The target is a superoxide dismutase family protein, or possibly one domain of it, from Sorangiineae bacterium MSr11367: MASILACVGVSSLVLNACSSDDDSPVRYKAHADIRPTSDATQLQGTATFTEESGETTVVVNIQSALPPGTAGMRGLHIHQNNNCASTTGDAGAVPGGGAGGHWNPTDSAHGYPTNTGHHVGDLGNIEIKADGTGTLTYKSKEFRVQEGGMSVVGHAIVFHQQTDDGVSQPVGNAGARPGCGVIVKD

The starting design is a 92-residue minibinder: MKKYIKTEVQEENLNKKSDIESFFEYILNLMALGLSPADMKEISKIIDEFLKEKDKEKRKKIIIKLIDEVDKIGVPNSKLAIERLKEFLKLL

Folding the sequences together gives this model.
């Protein structure tokens, strides 16, 4: 049985040297192109997801053609479906309806990411400046880029019309969905 | 095809909190373009009442209250929202 002495022998020494030289963390990446859900908006943006060492960093950059004076906090959530298409109402289209509800694999109540209780997809608010731009950086150990039940790949990120108030159920009163992007693996 | 539209309100949607929340999110999103912030706040208040309530008969009364409020507001797509809420009520 060479396994015990292999830890001390050549394989142990080779393993230590290789491990030390190859300790670079593996990164997994995904992105979404956030685009208008209707002709009524000229929303443009990107979301990038980088998983490293069990933590995923989300960077959302919004370039918005919204008029001056539309600055403010806007809700940002990952939704269940990989579909940004409009759905049909009895009196008109429902922009971004195909995204479904907030991604909530833990069966939690809606909240801010800093709350003990929140949807896995709850990213809080992104601040939109007077020039229509905004950036959010968010880090989470609750979701991954790697394939599996907690992967962001195969969901959509939605930029909401209104502020997420962090308390109203089930969506924080965030309103309509002017921007949406399906999250795809790089 | 027509079946998947009615799957928005299915019996399995009543077994999990996340499914119930997804249904109400669907209802809010149907009307989102037409709802004022004040109207959306009133609807959300009634939804929160429902989510906090455990008694089956009180839950039915809250859905009836919600239907009445949506009907009073009367925005585009509110008729479909009421139809779906009535279907939900039958499953309680």
């Amino acid at each position: 049985m060479a396994s015990i002495l292999a830890c001390v022998g050549v394989s142990s020494l080779v393993l230590n040297a290789c491990s030390s030289d190859d300790d670079s963390p593996v990164r997994y990446k995904a992105h979404a192109d956030i685009r208008p859900t209707s002709d009524a908006t000229q929303l443009q943006g990107t979301a990038t997801f980088t998983e490293e060492s069990g933590e995923t960093t989300v960077v959302v950059n919004i370039q918005s053609a919204l008029p001056p004076g539309t600055a403010g906090m806007r809700g940002l959530h990952i939704h269940q479906n990989n579909n940004c298409a409009s759905t049909t109402g009895d009196a008109g289209a429902v922009p971004g309806g195909g995204a479904g509800g907030h991604w909530n694999p833990t069966d939690s109540a809606h909240g801010y990411p800093t709350n003990t209780g929140h949807h896995v997809g709850d990213l809080g608010n992104i601040e939109i400046k007077a020039d229509g731009t905004g950036t959010l950086t968010y880090k989470s150990k609750e979701f991954r880029v790697q394939e599996g039940g907690m992967s962001v790949v195969g969901h959509a990120i939605v930029f909401h019309q209104q502020t997420d108030d962090g308390v109203s159920q089930p969506v924080g009163n965030a309103g309509a969905r002017p921007g949406c992007g399906v999250i795809v693996k790089d | 095809m027509k079946k998947y539209i009615k799957t928005e309100v299915q019996e399995e949607n009543l077994n999990k909190k996340s499914d119930i929340e997804s249904f109400f999110e669907y209802i809010l999103n149907l009307m989102a373009l037409g709802l004022s912030p004040a109207d959306m706040k009133e609807i959300s208040k009634i939804i929160d009442e429902f989510l906090k309530e455990k008694d089956k008969e009180k839950r039915k009364k809250i859905i009836i209250k919600l239907i009445d409020e949506v009907d009073k507001i009367g925005v585009p797509n509110s008729k479909l929202a009421i139809e779906r809420l009535k279907e939900f009520l039958k499953l309680l």

The site consists mostly of target loops, including a glycine-rich stretch from Thr87 to His102, a patch around Asp107, and the segment from Gln162 to Arg177. The binder meets them with its first two helices and the region around its Asn77 and Leu80. The structures are computed, and every binding outcome is inferred from them without any measurement.

The first variant changes glutamate 25 to aspartate in helix 1. Glu25 lies against the target's Gly101, His102, Pro170 and Val171 and hydrogen bonds to the His102 backbone. Predicted binding is stronger, so this becomes the current lead. Asp25 keeps Gly101 and Val171, gives up the other contacts and forms a salt bridge with the target's Arg177. The shorter side chain probably places the same negative charge where the arginine can use it.

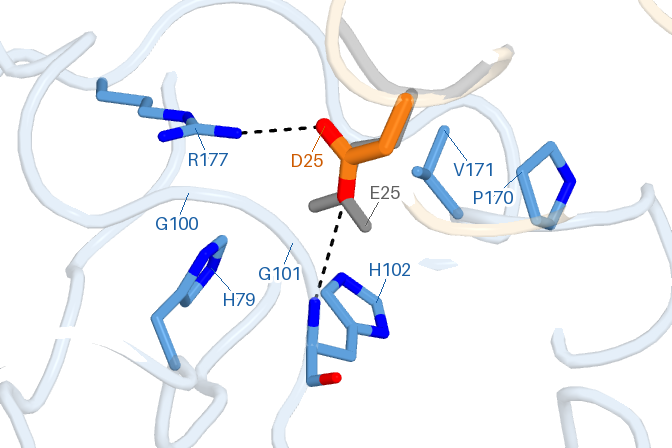
Glutamate 25 to aspartate near the target's Gly101, Val171 and Arg177, with the old side chain gray, the new one orange and target residues blue. Dashes in these pictures mark polar contacts in a single prediction; a bond that most other predictions lack is treated as absent in the text.

Next come lysine 16 to asparagine and alanine 32 to lysine. Lys16, in a loop, grazes the target's Asp107, while Ala32 in helix 1 rests on its Ala176. The pair scores far below the current lead and is dropped. No reliable bound arrangement emerges, so there are no new contacts to read. A long, positive side chain at 32 might crowd Ala176 or repel Arg177, but the change at 16 could also be responsible.

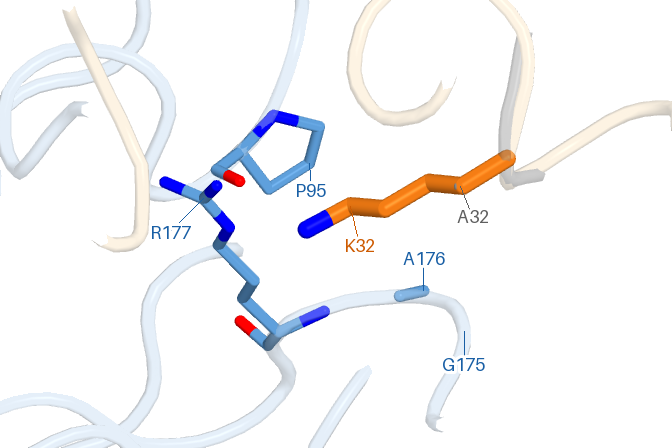
Alanine 32 to lysine, overlaid on the earlier design's pose, near the target's Ala176 and Arg177.

Methionine 40 to glutamate is paired with proline 76 to lysine. Met40 in helix 2 sits against the target's Asn173 and Gly175, and the loop residue Pro76 only brushes its Ala91. Together they are predicted to strengthen binding, and both are kept. Glu40 stays against Asn173 and hydrogen bonds to Gln162 and the Gly175 backbone, while Lys76 settles onto Ala91. Binder Leu28 and Pro37 gain contacts, though Asn29 and Ser44 lose hydrogen bonds. A carboxylate plausibly suits this polar patch better than methionine, but either mutation could carry the gain.

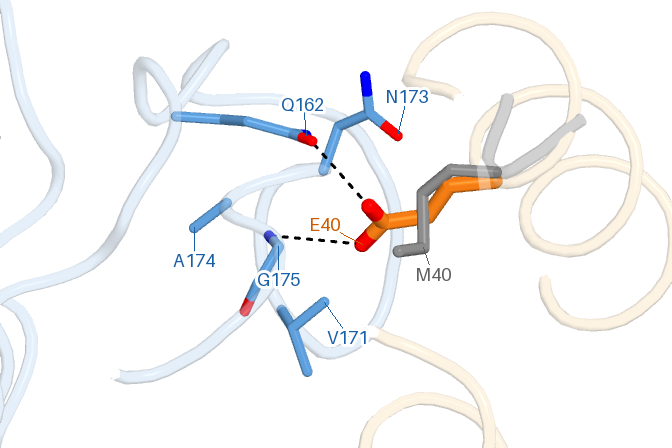
Methionine 40 to glutamate beside the target's Gln162, Asn173 and Gly175.

The following variant has glutamate 12 to tyrosine and proline 37 to glutamine. Glu12 has no consistent target contact. Pro37 in helix 2 touches the target's Gln162 and makes a backbone hydrogen bond to Asn173. This scores above the current lead and replaces it. Tyr12 finds no regular partner either, and Gln37 retains only the Gln162 contact. Elsewhere, binder Glu8 meets target Thr87 and binder Gln10 hydrogen bonds to target Asn81, while the contacts around Asp107 rearrange. The benefit may be indirect, since the mutated residues' own contacts don't explain it.

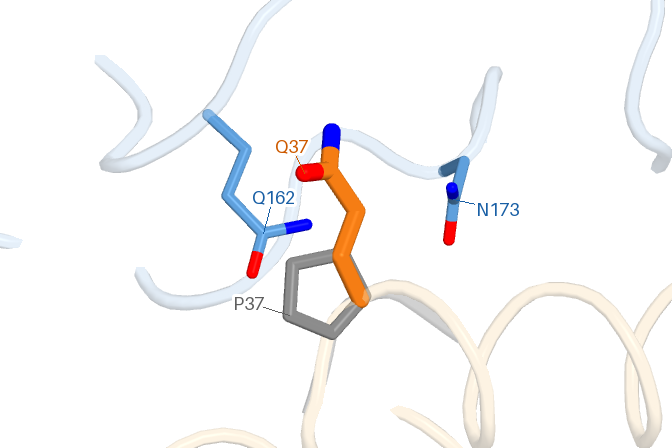
Proline 37 to glutamine near the target's Gln162 and Asn173.

Aspartate 48 to glutamate arrives with lysine 79 to arginine. Asp48 in helix 2 leans on the target's Gln169, and Lys79 in helix 4 is just within reach of its Asp90. Predicted binding is about the same, and neither is kept. Glu48 adds a hydrogen bond to the Gln169 backbone, and Arg79 remains marginal. The new bond may only repay the cost of displacing water.

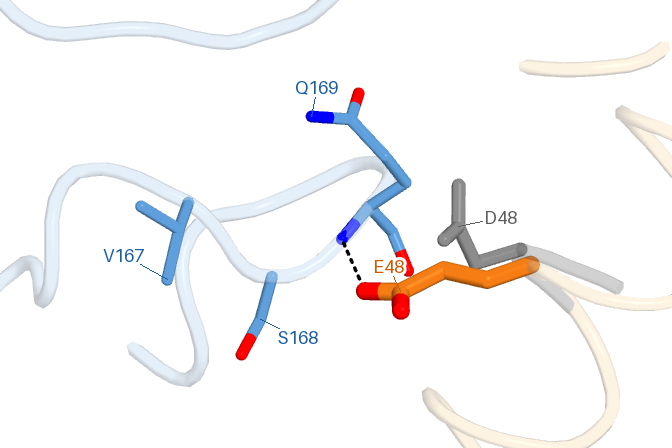
Aspartate 48 to glutamate beside the target's Ser168 and Gln169.

Back in helix 1, the mutations are serine 18 to arginine and glutamate 21 to leucine. Ser18 makes a backbone hydrogen bond to the target's Asp107, and Glu21 hydrogen bonds to its Asn104 and His119. The variant scores level with the current lead, which stays. Arg18 preserves the backbone bond and lies against Asp107, while Leu21 trades its polar contacts for packing on Pro170. Binder Lys41 also gains a salt bridge to target Asp165, so gains and losses may cancel.

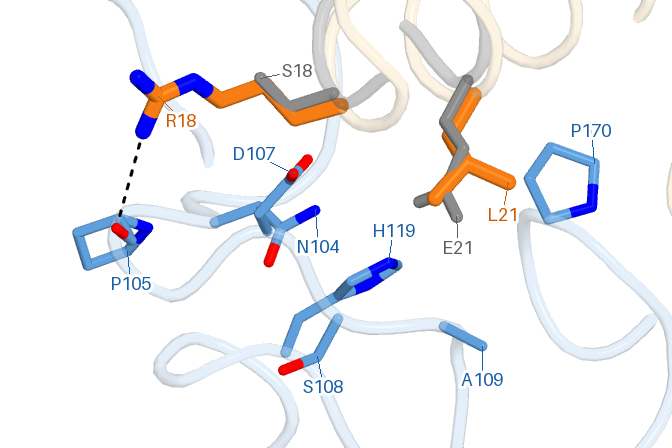
Serine 18 to arginine and glutamate 21 to leucine near the target's Asn104, Asp107, His119 and Pro170.

Another variant combines leucine 30 to isoleucine with leucine 51 to glutamate. Leu30 in helix 1 skims the target's Gly89 and Val94, and Leu51 in helix 2 skims its Gln169. Predicted binding hardly moves, so both are left behind. Ile30 sits more firmly on Val94, and Glu51 has no lasting contact. Both positions seem peripheral.

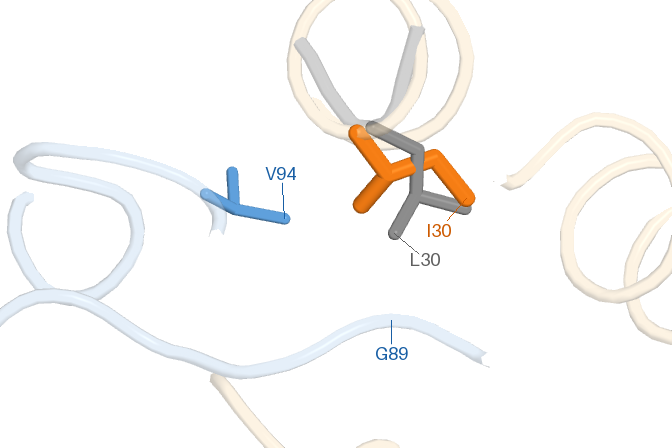
Leucine 30 to isoleucine near the target's Gly89 and Val94.

Lysine 79 to glutamate reverses the charge of a residue in faint contact with the target's Asp90. It scores about even with the current lead and is not adopted. Glu79 puts its negative charge close to that of Asp90 without an evident penalty, perhaps because water screens the pair.

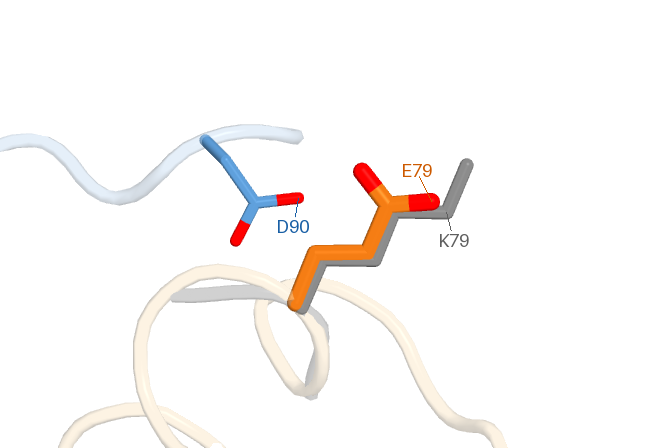
Lysine 79 to glutamate beside the target's Asp90.

Alanine 32 to threonine alters the helix 1 residue resting on the target's Ala176. Predicted binding is essentially unchanged, and alanine stays. Thr32 maintains the contact and hydrogen bonds to the Ala176 backbone. There appears to be room for a slightly larger side chain, but little reward for it.

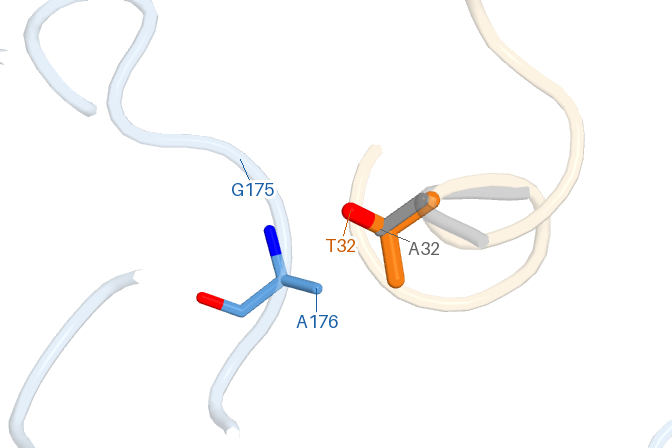
Alanine 32 to threonine next to the target's Gly175 and Ala176.

Valine 9 to tryptophan is tried with glutamate 40 to threonine. The loop residue Val9 lightly touches the target's Asn81, Thr87, Gly97, Gly98 and Gly100. Glu40 lies on Asn173 and hydrogen bonds to Gln162 and Gly175. The combination is predicted to weaken binding greatly and is discarded. Trp9 presses against Thr87, Gly97, Gly100 and Arg177, with hydrogen bonds to Thr87 and the Gly97 backbone. However, binder Glu8, Gln10 and Lys17 lose contacts, and Thr40 keeps only its packing on Asn173. The bulky ring may displace its own loop, or threonine may be too short to replace glutamate, or both.

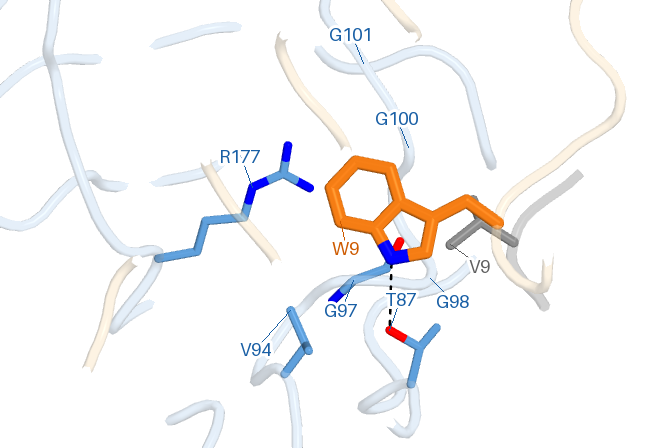
Valine 9 to tryptophan among the target's Thr87, Gly97, Gly100 and Arg177.

Aspartate 48 to glutamine removes the charge from the residue against the target's Gln169. The result is comparable predicted binding, and the current lead stands. Gln48 makes the same contact, which suggests that the charge matters little here.

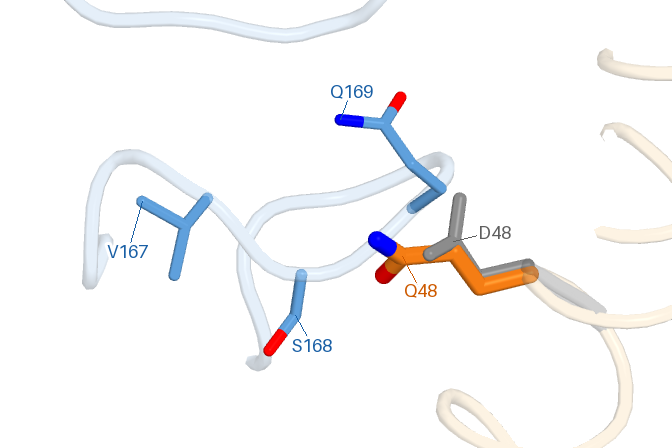
Aspartate 48 to glutamine near the target's Ser168 and Gln169.

Leucine 33 to tyrosine comes with isoleucine 47 to valine. Leu33 in helix 1 covers the target's Pro95, and Ile47 in helix 2 contacts its Pro170. This variant scores much like the current lead and is set aside. Tyr33 reaches Ala176 as well as Pro95, but the smaller Val47 only grazes Gln169 and Pro170, and binder Leu28 loses Val171. Added packing in one place may offset looser packing in the other.

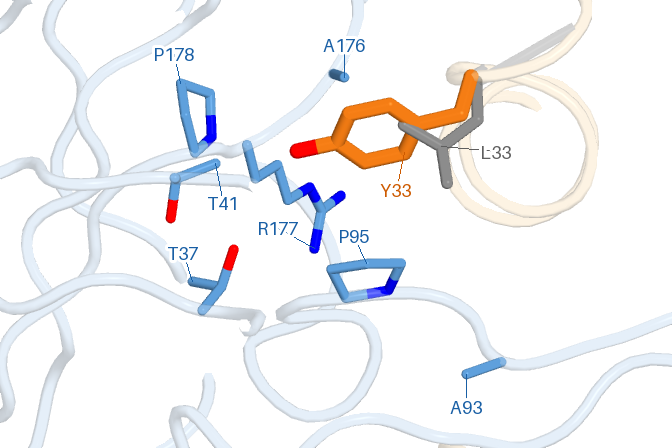
Leucine 33 to tyrosine near the target's Pro95 and Ala176.

Aspartate 25 to leucine and leucine 28 to isoleucine both fall in helix 1. Asp25 touches the target's Gly101 and Val171 and pairs with Arg177, while Leu28 also lies on Val171. Predicted binding is weaker, so neither is carried forward. Leu25 fits against Gly101, His102 and Val171 but cannot form the salt bridge, and Ile28 remains on Val171. Binder Phe24 loses Pro170, and Glu40 loses its bond to Gln162. The missing salt bridge is a likely cause, consistent with the earlier gain from aspartate, although isoleucine may contribute.

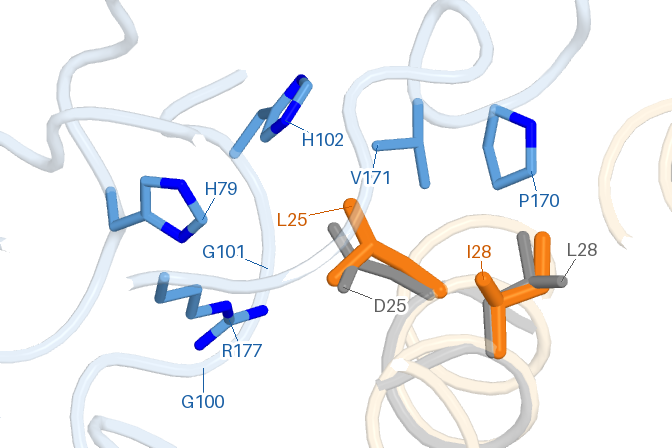
Aspartate 25 to leucine and leucine 28 to isoleucine near the target's Gly101, His102, Val171 and Arg177.

Lysine 76 to tyrosine replaces the loop residue lying on the target's Ala91. Predicted binding holds steady, and lysine is retained. Tyr76 extends the contact to Gly92 and hydrogen bonds to the Ala93 backbone. These additions bring no evident benefit, possibly because the target loop is flexible.

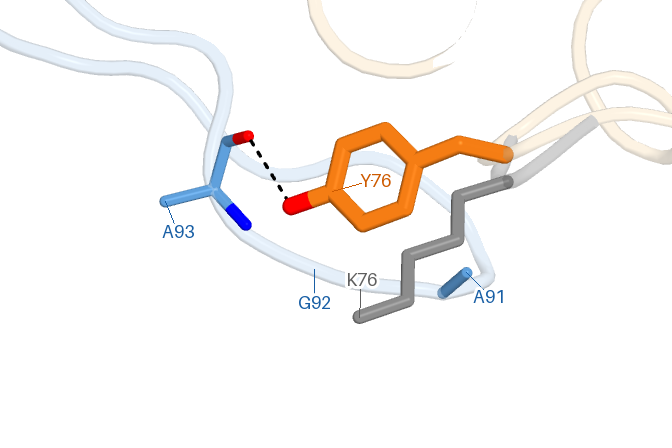
Lysine 76 to tyrosine along the target's Ala91, Gly92 and Ala93.

Lysine 17 to arginine changes a helix 1 residue that sits against the target's Asp107. It scores on a par with the current lead and is not kept. Arg17 only brushes Asp107 and Ala109, so the larger charged group apparently finds no better grip.

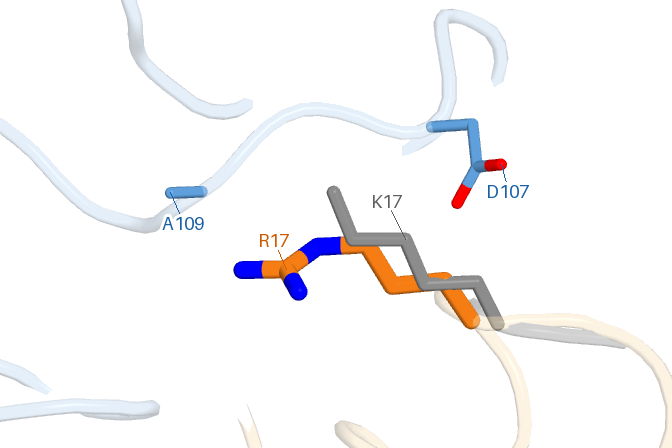
Lysine 17 to arginine near the target's Asp107 and Ala109.

Lysine 79 to arginine, this time alone, revisits the slight contact with the target's Asp90. Predicted binding is no different to speak of, and lysine stays. Arg79 is just as loosely engaged. With lysine, arginine and glutamate all faring alike, charge seems unimportant here.

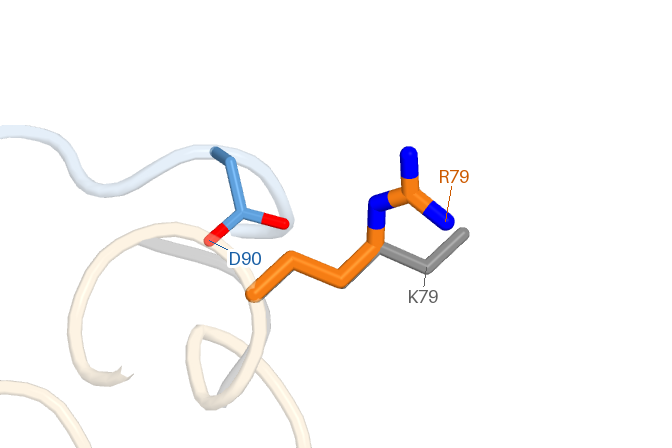
Lysine 79 to arginine beside the target's Asp90.

The best design overall carries glutamate 12 to tyrosine, glutamate 25 to aspartate, proline 37 to glutamine, methionine 40 to glutamate and proline 76 to lysine. It has a confidently modelled interface, and its predicted binding is far stronger than that of the start: MKKYIKTEVQEYNLNKKSDIESFFDYILNLMALGLSQADEKEISKIIDEFLKEKDKEKRKKIIIKLIDEVDKIGVKNSKLAIERLKEFLKLL

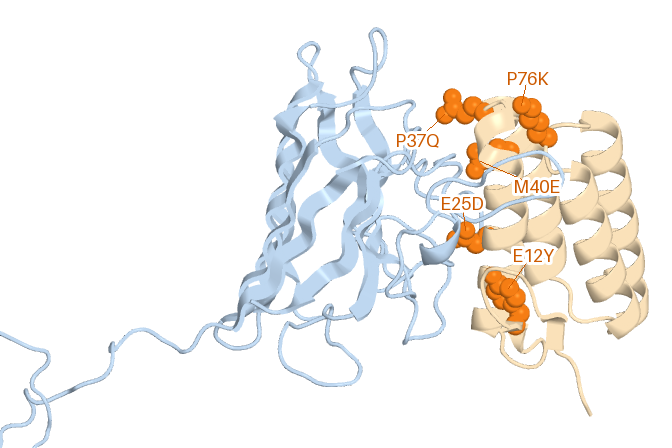
The final complex, with the target pale blue, the binder pale orange and side chains that differ from the start as orange spheres.

For this target, the predictions most clearly favor a short acidic side chain at binder position 25, facing the target's Arg177. They also support glutamate at 40, hydrogen bonding to Gln162 and the Gly175 backbone, though that mutation is never isolated. Nonpolar binder residues cover the target's nonpolar spots: Phe24 and Ile47 on Pro170, Leu28 on Val171, Leu33 on Pro95 and a small residue at 32 on Ala176. Binder Asn77 and Leu80 hold the target backbone between Asp90 and Gly92, but their importance is untested.

Binder positions 17, 48, 76 and 79 accept the substitutions tried on the current lead, and extra hydrogen bonds at 32, 48 or 76 bring no predicted gain. The combinations to avoid are Asn16 with Lys32, Trp9 with Thr40, and Leu25 with Ile28. Individual blame is uncertain, but the predictions favor keeping both acidic contacts and being cautious with bulk at 9 and 32.